# A nanobody against a Bacteroidales DUF3836 protein

A phenylalanine on a strand was the landmark of this site on the DUF3836 domain-containing protein from Bacteroidales. The site also took in isoleucines and tryptophans on strands and an asparagine-rich loop.

Target sequence: MKTKTLFSLLAILFFSANIFAGTPETITFTNVEQTEDGCVKEFIFCDKNTNAPLTKTTYVYDATNRMMEKATYEWMGEKGWTGVQKYKYTYNAENQPQTPTMIKWDKKSNDWAKK

Starting nanobody (VHH) sequence: QVQLVESGGGLVQAGGSLRLSCAASGITSSNYAMAWYRQDPGKQRALVARILSGGGTDYDDSVKGRFTISRDNAKNTVHLQMNSLKPEDTAVYYCNALIIDTLKNYWGQGTQVTVSS

Co-folded model of the target and the binder:
């Protein structure tokens, strides 16, 4: 279990013997939605050969371009996107980031865990 | 229902040119990408060129400077201008559309391009 660094938490647990092998080549589709309240950036990674969707990462920024959320998803075919991991970021009065909160996907509600 | 129809393939001598066309029908979203893929016998399809609804393009390194992808969003068509053709460009070429809203891929039937020496 990789628990030593923040990148280990973001790397997601792998059950496959392919963890050491190179990743499939991907192509990326990017969507950006600008609003008064900030922006949402969405990066969709697709298999280069089949153009099938594989994963996506979304970023939510506030109006001053600070990251508020980062979420990762896996494509499950007809079931659509399943969340893997979300980080929420908060900032103190001096505009300094605090330790992010990690949220896991709740399969029963098919949504992010709320608490 | 989305349908893609390719045209413009054929036999051409090395150094020649072809223009592939693909007409899409049934697309109701403005947020979709179109692409040309090629397939050699016994191999997986490989991306040749793609174009986003906003006009951004990507090319396989082997065709950069020789092939140009373009689209007409009003007619839902994509074109591949193929110049300075080489025998290794011989393949079946497929039109692809990816609807970003639904992440559904649609494929044409393919058109043969044959480049003779």
């Amino acid at each position: 279990m990789k628990t030593k660094t923040l990148f280990s938490l973001l790397a997601i647990l792998f059950f496959s013997a392919n963890i050491f092998a190179g990743t499939p080549e991907t192509i990326t589709f990017t969507n950006v939605e600008q609003t008064e309240d900030g922006c949402v950036k969405e990066f969709i990674f697709c298999d280069k050969n089949t153009n099938a969707p594989l994963t996506k990462t979304t970023y939510v920024y506030d109006a001053t371009n600070r990251m508020m959320e980062k979420a990762t998803y896996e494509w499950m075919g007809e079931k659509g996107w399943t969340g893997v991991q979300k980080y929420k970021y908060t900032y103190n009065a001096e505009n300094q980031p605090q330790t992010p909160t990690m949220i896991k996907w709740d399969k029963k509600s098919n949504d992010w865990a709320k608490k | 229902q989305v349908q893609l129809v390719e045209s413009g393939g054929g036999l051409v001598q090395a150094g020649g040119s072809l223009r592939l066309s693909c007409a899409a029908s049934g697309i109701t979203s403005s947020n979709y990408a179109m692409a040309w893929y090629r397939q050699d016998p016994g191999k997986q399809r490989a991306l040749v060129a793609r174009i986003l609804s906003g006009g951004g393009t990507d090319y396989d390194d082997s065709v950069k400077g020789r092939f140009t992808i373009s689209r007409d969003n009003a007619k839902n068509t994509v074109h591949l201008q193929m110049n300075s053709l080489k025998p290794e460009d011989t393949a079946v070429y497929y039109c692809n559309a990816l609807i970003i809203d639904t992440l559904k891929n649609y494929w044409g039937q393919g058109t043969q391009v044959t480049v003779s020496s």

Numbering runs sequentially along each chain, without an antibody scheme, which makes that phenylalanine target F29. All structures were computed, and every effect on binding was judged from a model's assessment of the predicted interface, with nothing measured. Each variant was built on the incumbent, the best design up to that point, and compared with it. The first incumbent was the starting nanobody, which could not be placed reliably on the target.

## 1. I100F

Predicted binding was stronger with I100F in CDR3. The binder now had a defined pose, with its new ring against target F29. Contact between two aromatic side chains may have helped it settle, although there was no dependable earlier pose for comparison. The variant became the incumbent.

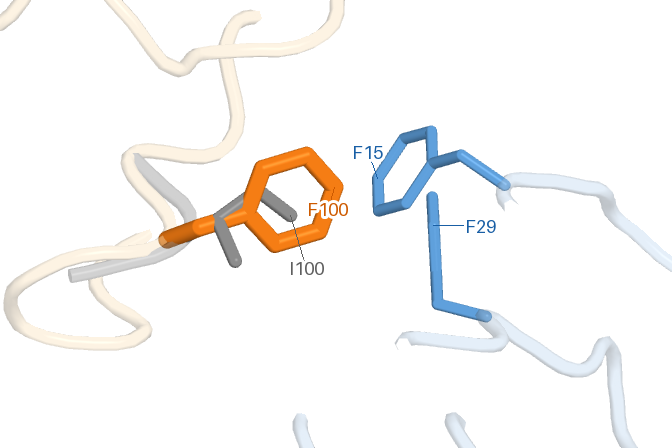
I100F is shown with target F15 and F29, with the old side chain gray, the new one orange and target residues blue. Throughout, dashed lines are the polar contacts of just the one model drawn; the text follows the consensus of the predictions, so the two can differ.

## 2. L52H+D58N+Y59I

The CDR2 changes L52H+D58N+Y59I scored far below the incumbent and were dropped. Binder L52 had rested on target F29, while D58 and Y59 had no steady contact, and the variant could not be placed with confidence. A more polar histidine may have suited the target's ring poorly, but the three effects could not be separated.

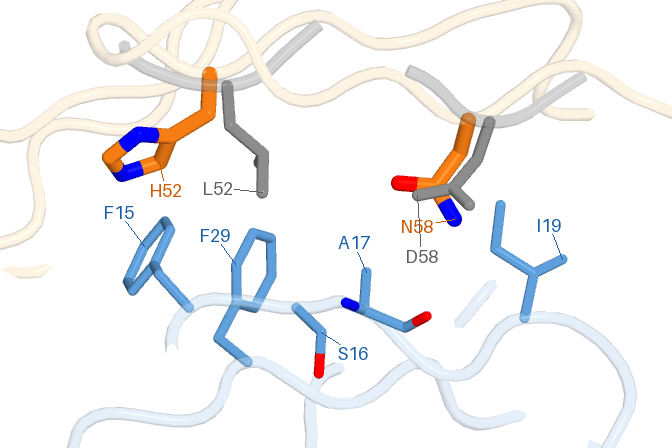
L52H and D58N are shown with target F15, S16, A17, I19 and F29.

## 3. R50W+F100M+N105Y

Computed binding went down sharply with R50W+F100M+N105Y. In the incumbent, R50 of CDR2 and F100 of CDR3 lay against target F29, and N105 of CDR3 hydrogen-bonded to target N51, including its backbone. Replacing all three left no reliable pose, and no single change could be blamed.

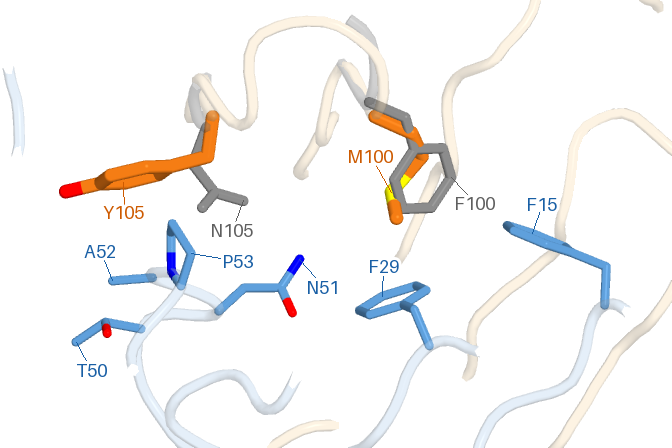
N105Y and F100M are shown with target F15, F29 and T50 through P53.

## 4. D58M+L103I+N105S

D58M+L103I+N105S made predicted binding much weaker. Binder L103 in CDR3 had nestled against target P53, W75 and W81, and binder N105 had bonded to target N51, whereas D58 had no regular partner. The variant found no convincing placement. Isoleucine branches nearer the backbone than leucine and serine is shorter than asparagine, so either could have spoiled the fit.

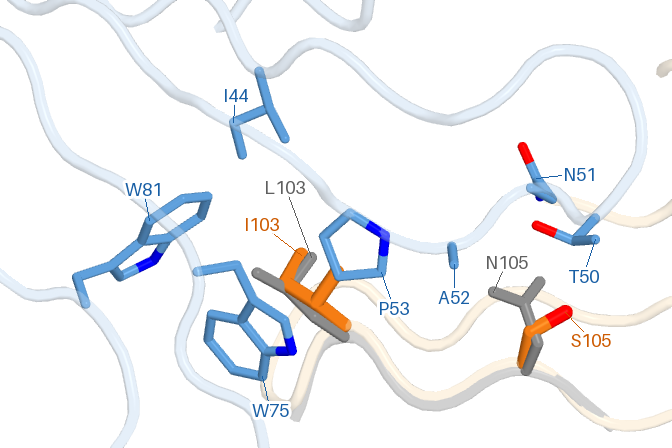
L103I and N105S appear with target I44, T50 through P53, W75 and W81.

## 5. D58N+F100I+D101S

Predicted affinity increased greatly with D58N+F100I+D101S, and all three changes were carried forward. In CDR2, N58 now met target K48. In CDR3, the restored I100 kept the contact with target F29, and S101 grazed target N31. Neither aspartate had made a steady contact.

The pose also shifted. Binder N31 in CDR1 gained hydrogen bonds to target N31 and the target T30 backbone, and framework Y37 gained one to the target N49 backbone. Contacts from binder Q44 and R45 to target N49, and from binder N96 to target N51, were lost. Removing two negative charges or slimming position 100 might have favored this arrangement, but the comparison credited only the set.

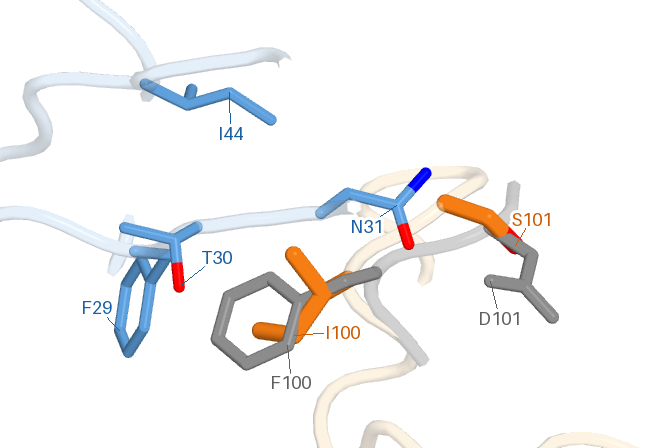
F100I and D101S are shown with target F29, T30, N31 and I44.

## 6. L52Y

L52Y in CDR2 scored far below the new incumbent. The leucine had lain against target F29, and with tyrosine the binder had no trustworthy pose. An aromatic partner does not always call for another ring: the larger, hydroxyl-bearing side chain probably did not fit where leucine had.

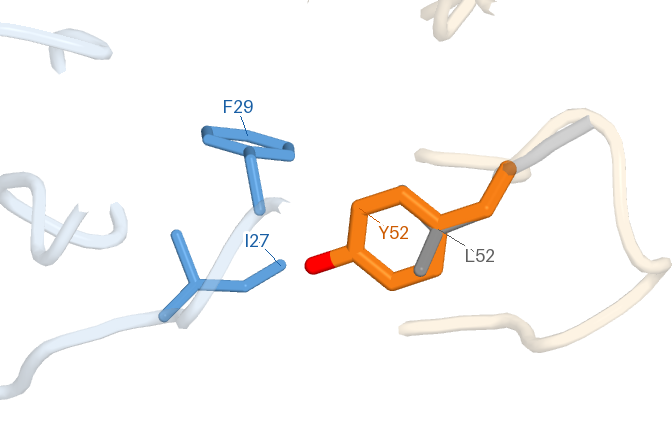
L52Y is shown with target I27 and F29.

## 7. L98F

With L98F in CDR3, computed binding went up, and the change was kept. Both residues contacted target F29 and N51, but the broader ring may have filled the space between strand and loop more fully. Elsewhere, the binder's R45 backbone gained a hydrogen bond to target N49, its N105 gained one to the target T50 backbone, and its L103 picked up contact with target W75.

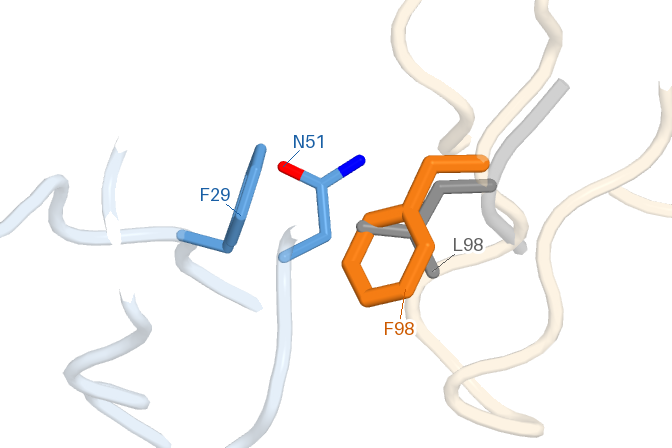
L98F is shown with target F29 and N51.

## 8. L103A

Predicted affinity decreased steeply with L103A in CDR3. Leucine had touched target I44, P53, W75 and W81, while alanine reached only the last three. The binder moved, gaining contacts through its A33 and Q44 but losing hydrogen bonds from its N31, Y37 and R45. A methyl group was probably too small to anchor CDR3 on this hydrophobic patch.

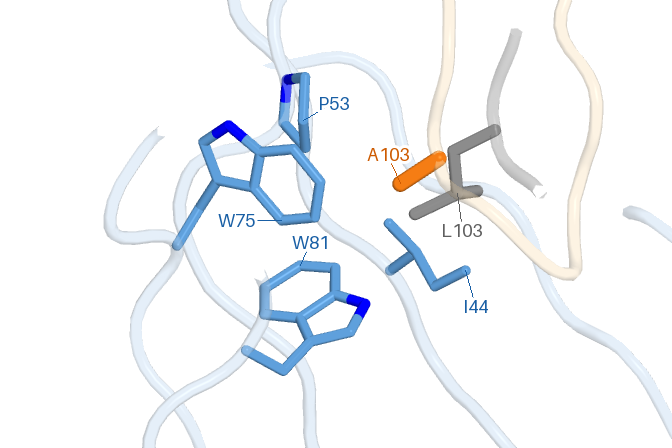
L103A appears with target I44, P53, W75 and W81.

## 9. N58T

N58T in CDR2 left predicted binding about the same, so the incumbent stayed. The asparagine by now only brushed target I27, and threonine made similarly faint contact with target I27 and K48. Two small polar residues seemed interchangeable at this edge of the interface.

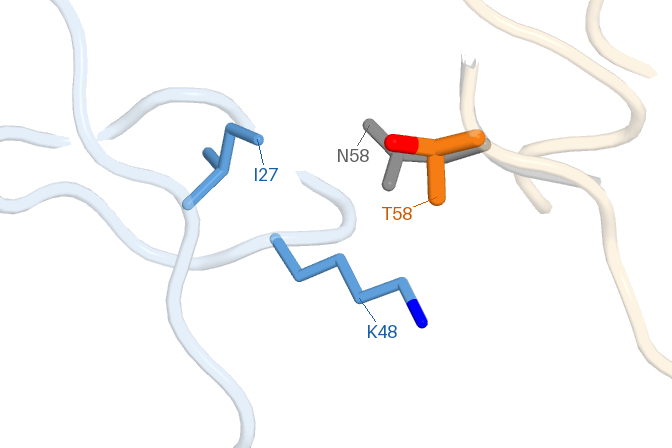
N58T is shown with target I27 and K48.

## 10. L103F

L103F in CDR3 made predicted binding far weaker. Phenylalanine met the same target residues as leucine, I44, P53, W75 and W81, so the contacts did not explain the drop. One possibility was that a rigid, flat ring matched the patch's shape less well than a branched aliphatic chain.

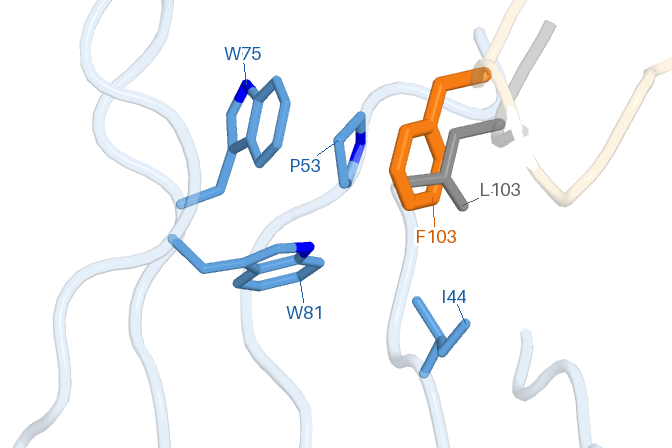
L103F is shown with target I44, P53, W75 and W81.

## 11. R50A

Computed binding went down a long way with R50A in CDR2. Arginine had lain against target I27 and hydrogen-bonded to target N51 and the target K48 backbone. Alanine merely skimmed target L13 in a shifted pose, where binder L47 and L52 met the target's hydrophobic N-terminal stretch and binder N31 and Y37 lost their hydrogen bonds. Arginine's long stem and polar tip appeared to tie the binder to both strand and loop.

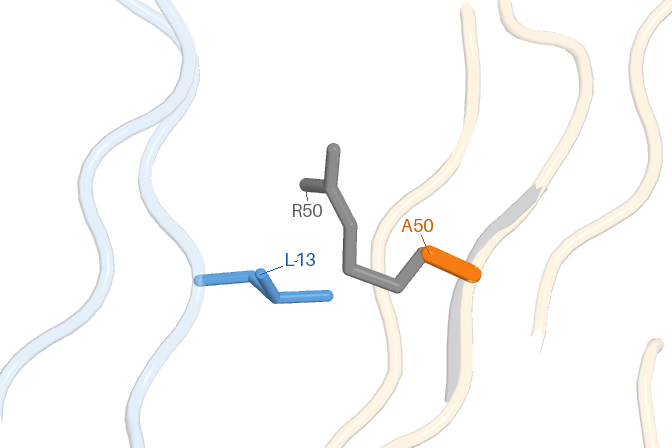
R50A is shown with target L13.

## 12. M34L

M34L in CDR1 scored about level with the incumbent and was not adopted. Neither side chain made steady contact with the target, consistent with a conservative hydrophobic swap away from the binding surface.

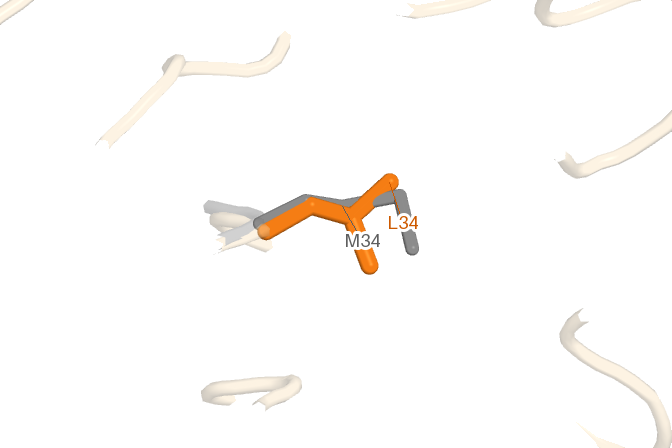
M34L is shown alone, with no target residue near enough to draw.

## 13. N31L

Predicted affinity decreased markedly with N31L in the binder's CDR1. Asparagine had hydrogen-bonded to target N31 and the target T30 backbone. Leucine still touched target N31, and binder L47 gained contact with target K48, but those bonds were gone. As the two side chains are similar in size, losing the amide was the likely cause.

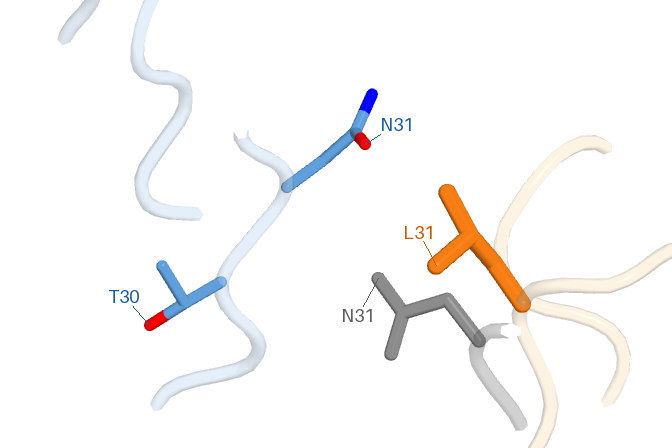
Binder N31L is shown with target T30 and N31.

## 14. F98M

F98M in CDR3 scored far below the incumbent. The ring had sat against target F29 and N51, and methionine left the binder without a credible placement. Since leucine had also supported a pose here, hydrophobicity alone seemed insufficient, and methionine may have been too slender and flexible.

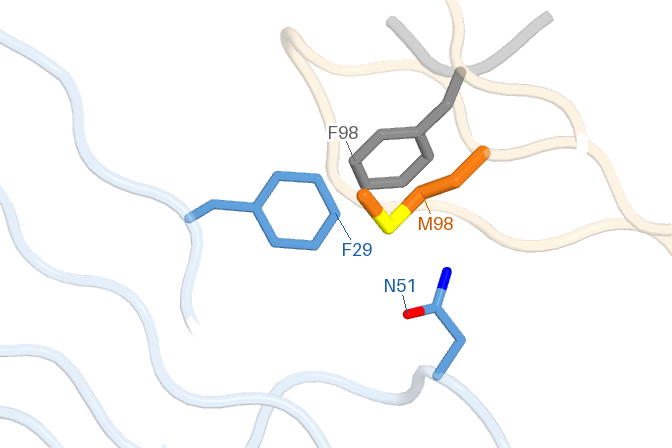
F98M appears with target F29 and N51.

## 15. N105Q

Computed binding was essentially unchanged by N105Q in CDR3, and the incumbent kept its asparagine. Glutamine preserved the hydrogen bonds to target N51 and the target T50 backbone. It also added packing against N51, and binder F98 reached target C46, with no evident benefit. The amide seemed to matter more than the exact length of the chain carrying it.

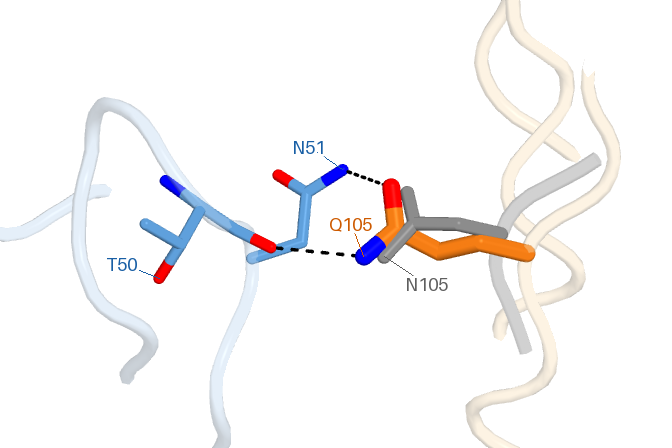
N105Q is shown with target T50 and N51.

## 16. I100L

Predicted binding was weaker with I100L in CDR3. Both isomers contacted target F29, and binder F98 gained contact with target C46, but binder N31 lost its hydrogen bond to the target T30 backbone. Moving the side chain's branch point may have altered how the binder's loops sat along the strand.

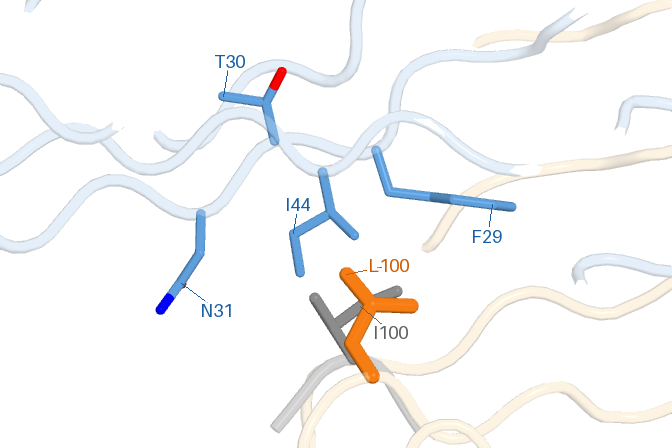
I100L is shown with target F29, T30, N31 and I44.

## 17. I100F

On this incumbent, I100F sent computed binding sharply down. Either residue rested on target F29, so the contacts offered no explanation. The same change had helped the starting design, which suggested that its effect depended on context. With the pose shifted and binder F98 already against target F29, another ring may have crowded the site.

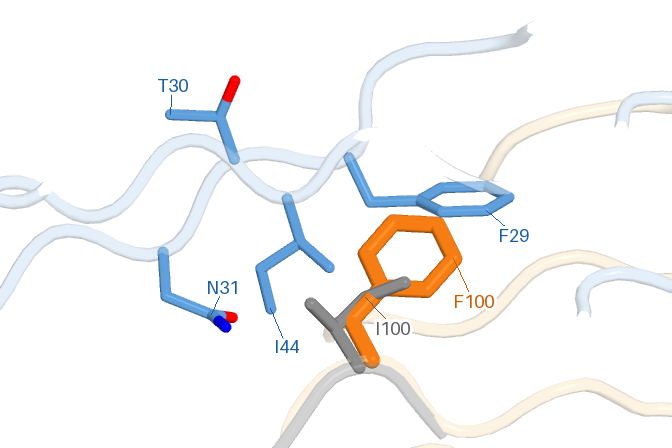
I100F appears with target F29, T30, N31 and I44.

## 18. R50W

R50W in CDR2 greatly decreased predicted affinity. Arginine's contacts with target I27, K48 and N51 gave way to tryptophan lying against target A11 in a displaced pose. Binder F98 and N105 gained contacts, but binder N31 and Y37 lost their hydrogen bonds. Together with the alanine result, this suggested that neither a small nor a bulky nonpolar group could replace arginine's reach and bonding.

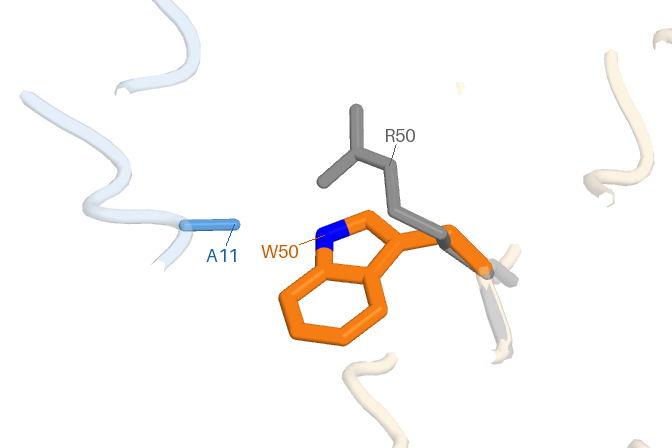
R50W is shown with target A11.

## The best design and what the target wanted

The best design was variant 7, which differed from the start by D58N+L98F+D101S. It scored far above the starting nanobody, and its interface was predicted with confidence.

Final sequence: QVQLVESGGGLVQAGGSLRLSCAASGITSSNYAMAWYRQDPGKQRALVARILSGGGTNYDDSVKGRFTISRDNAKNTVHLQMNSLKPEDTAVYYCNAFIISTLKNYWGQGTQVTVSS

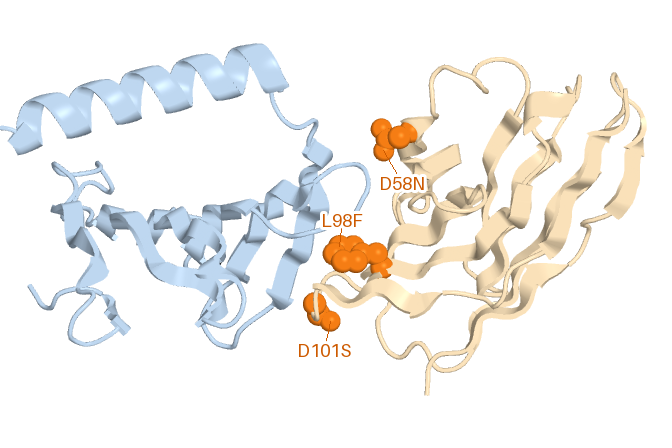
The whole final complex is shown with the target pale blue, the binder pale orange and the side chains that differ from the start as orange spheres.

The predictions favored closely fitted hydrophobic side chains in two places. Around target F29, they preferred leucine at binder position 52, phenylalanine at 98 and, in the final setting, isoleucine at 100. On the patch formed by target I44, P53, W75 and W81, they preferred leucine at binder position 103 to both alanine and phenylalanine.

They also favored hydrogen bonding beside these contacts: arginine at binder position 50 for target K48 and N51, asparagine at binder position 31 for target T30 and N31, and either asparagine or glutamine at binder position 105 for target T50 and N51. Framework Y37 and the backbones of framework R45 and L47 bonded to target N49, though these positions were never varied. Binder positions 34 and 58 tolerated conservative swaps.

In the final setting, the predictions argued against rings at binder positions 52, 100 and 103, methionine at 98, shrinking 103, and giving up the polar groups at 31 and 50. Extra bulk or hydrophobicity was no general route to stronger predicted binding, and even exchanging isoleucine for leucine at 100 carried a cost.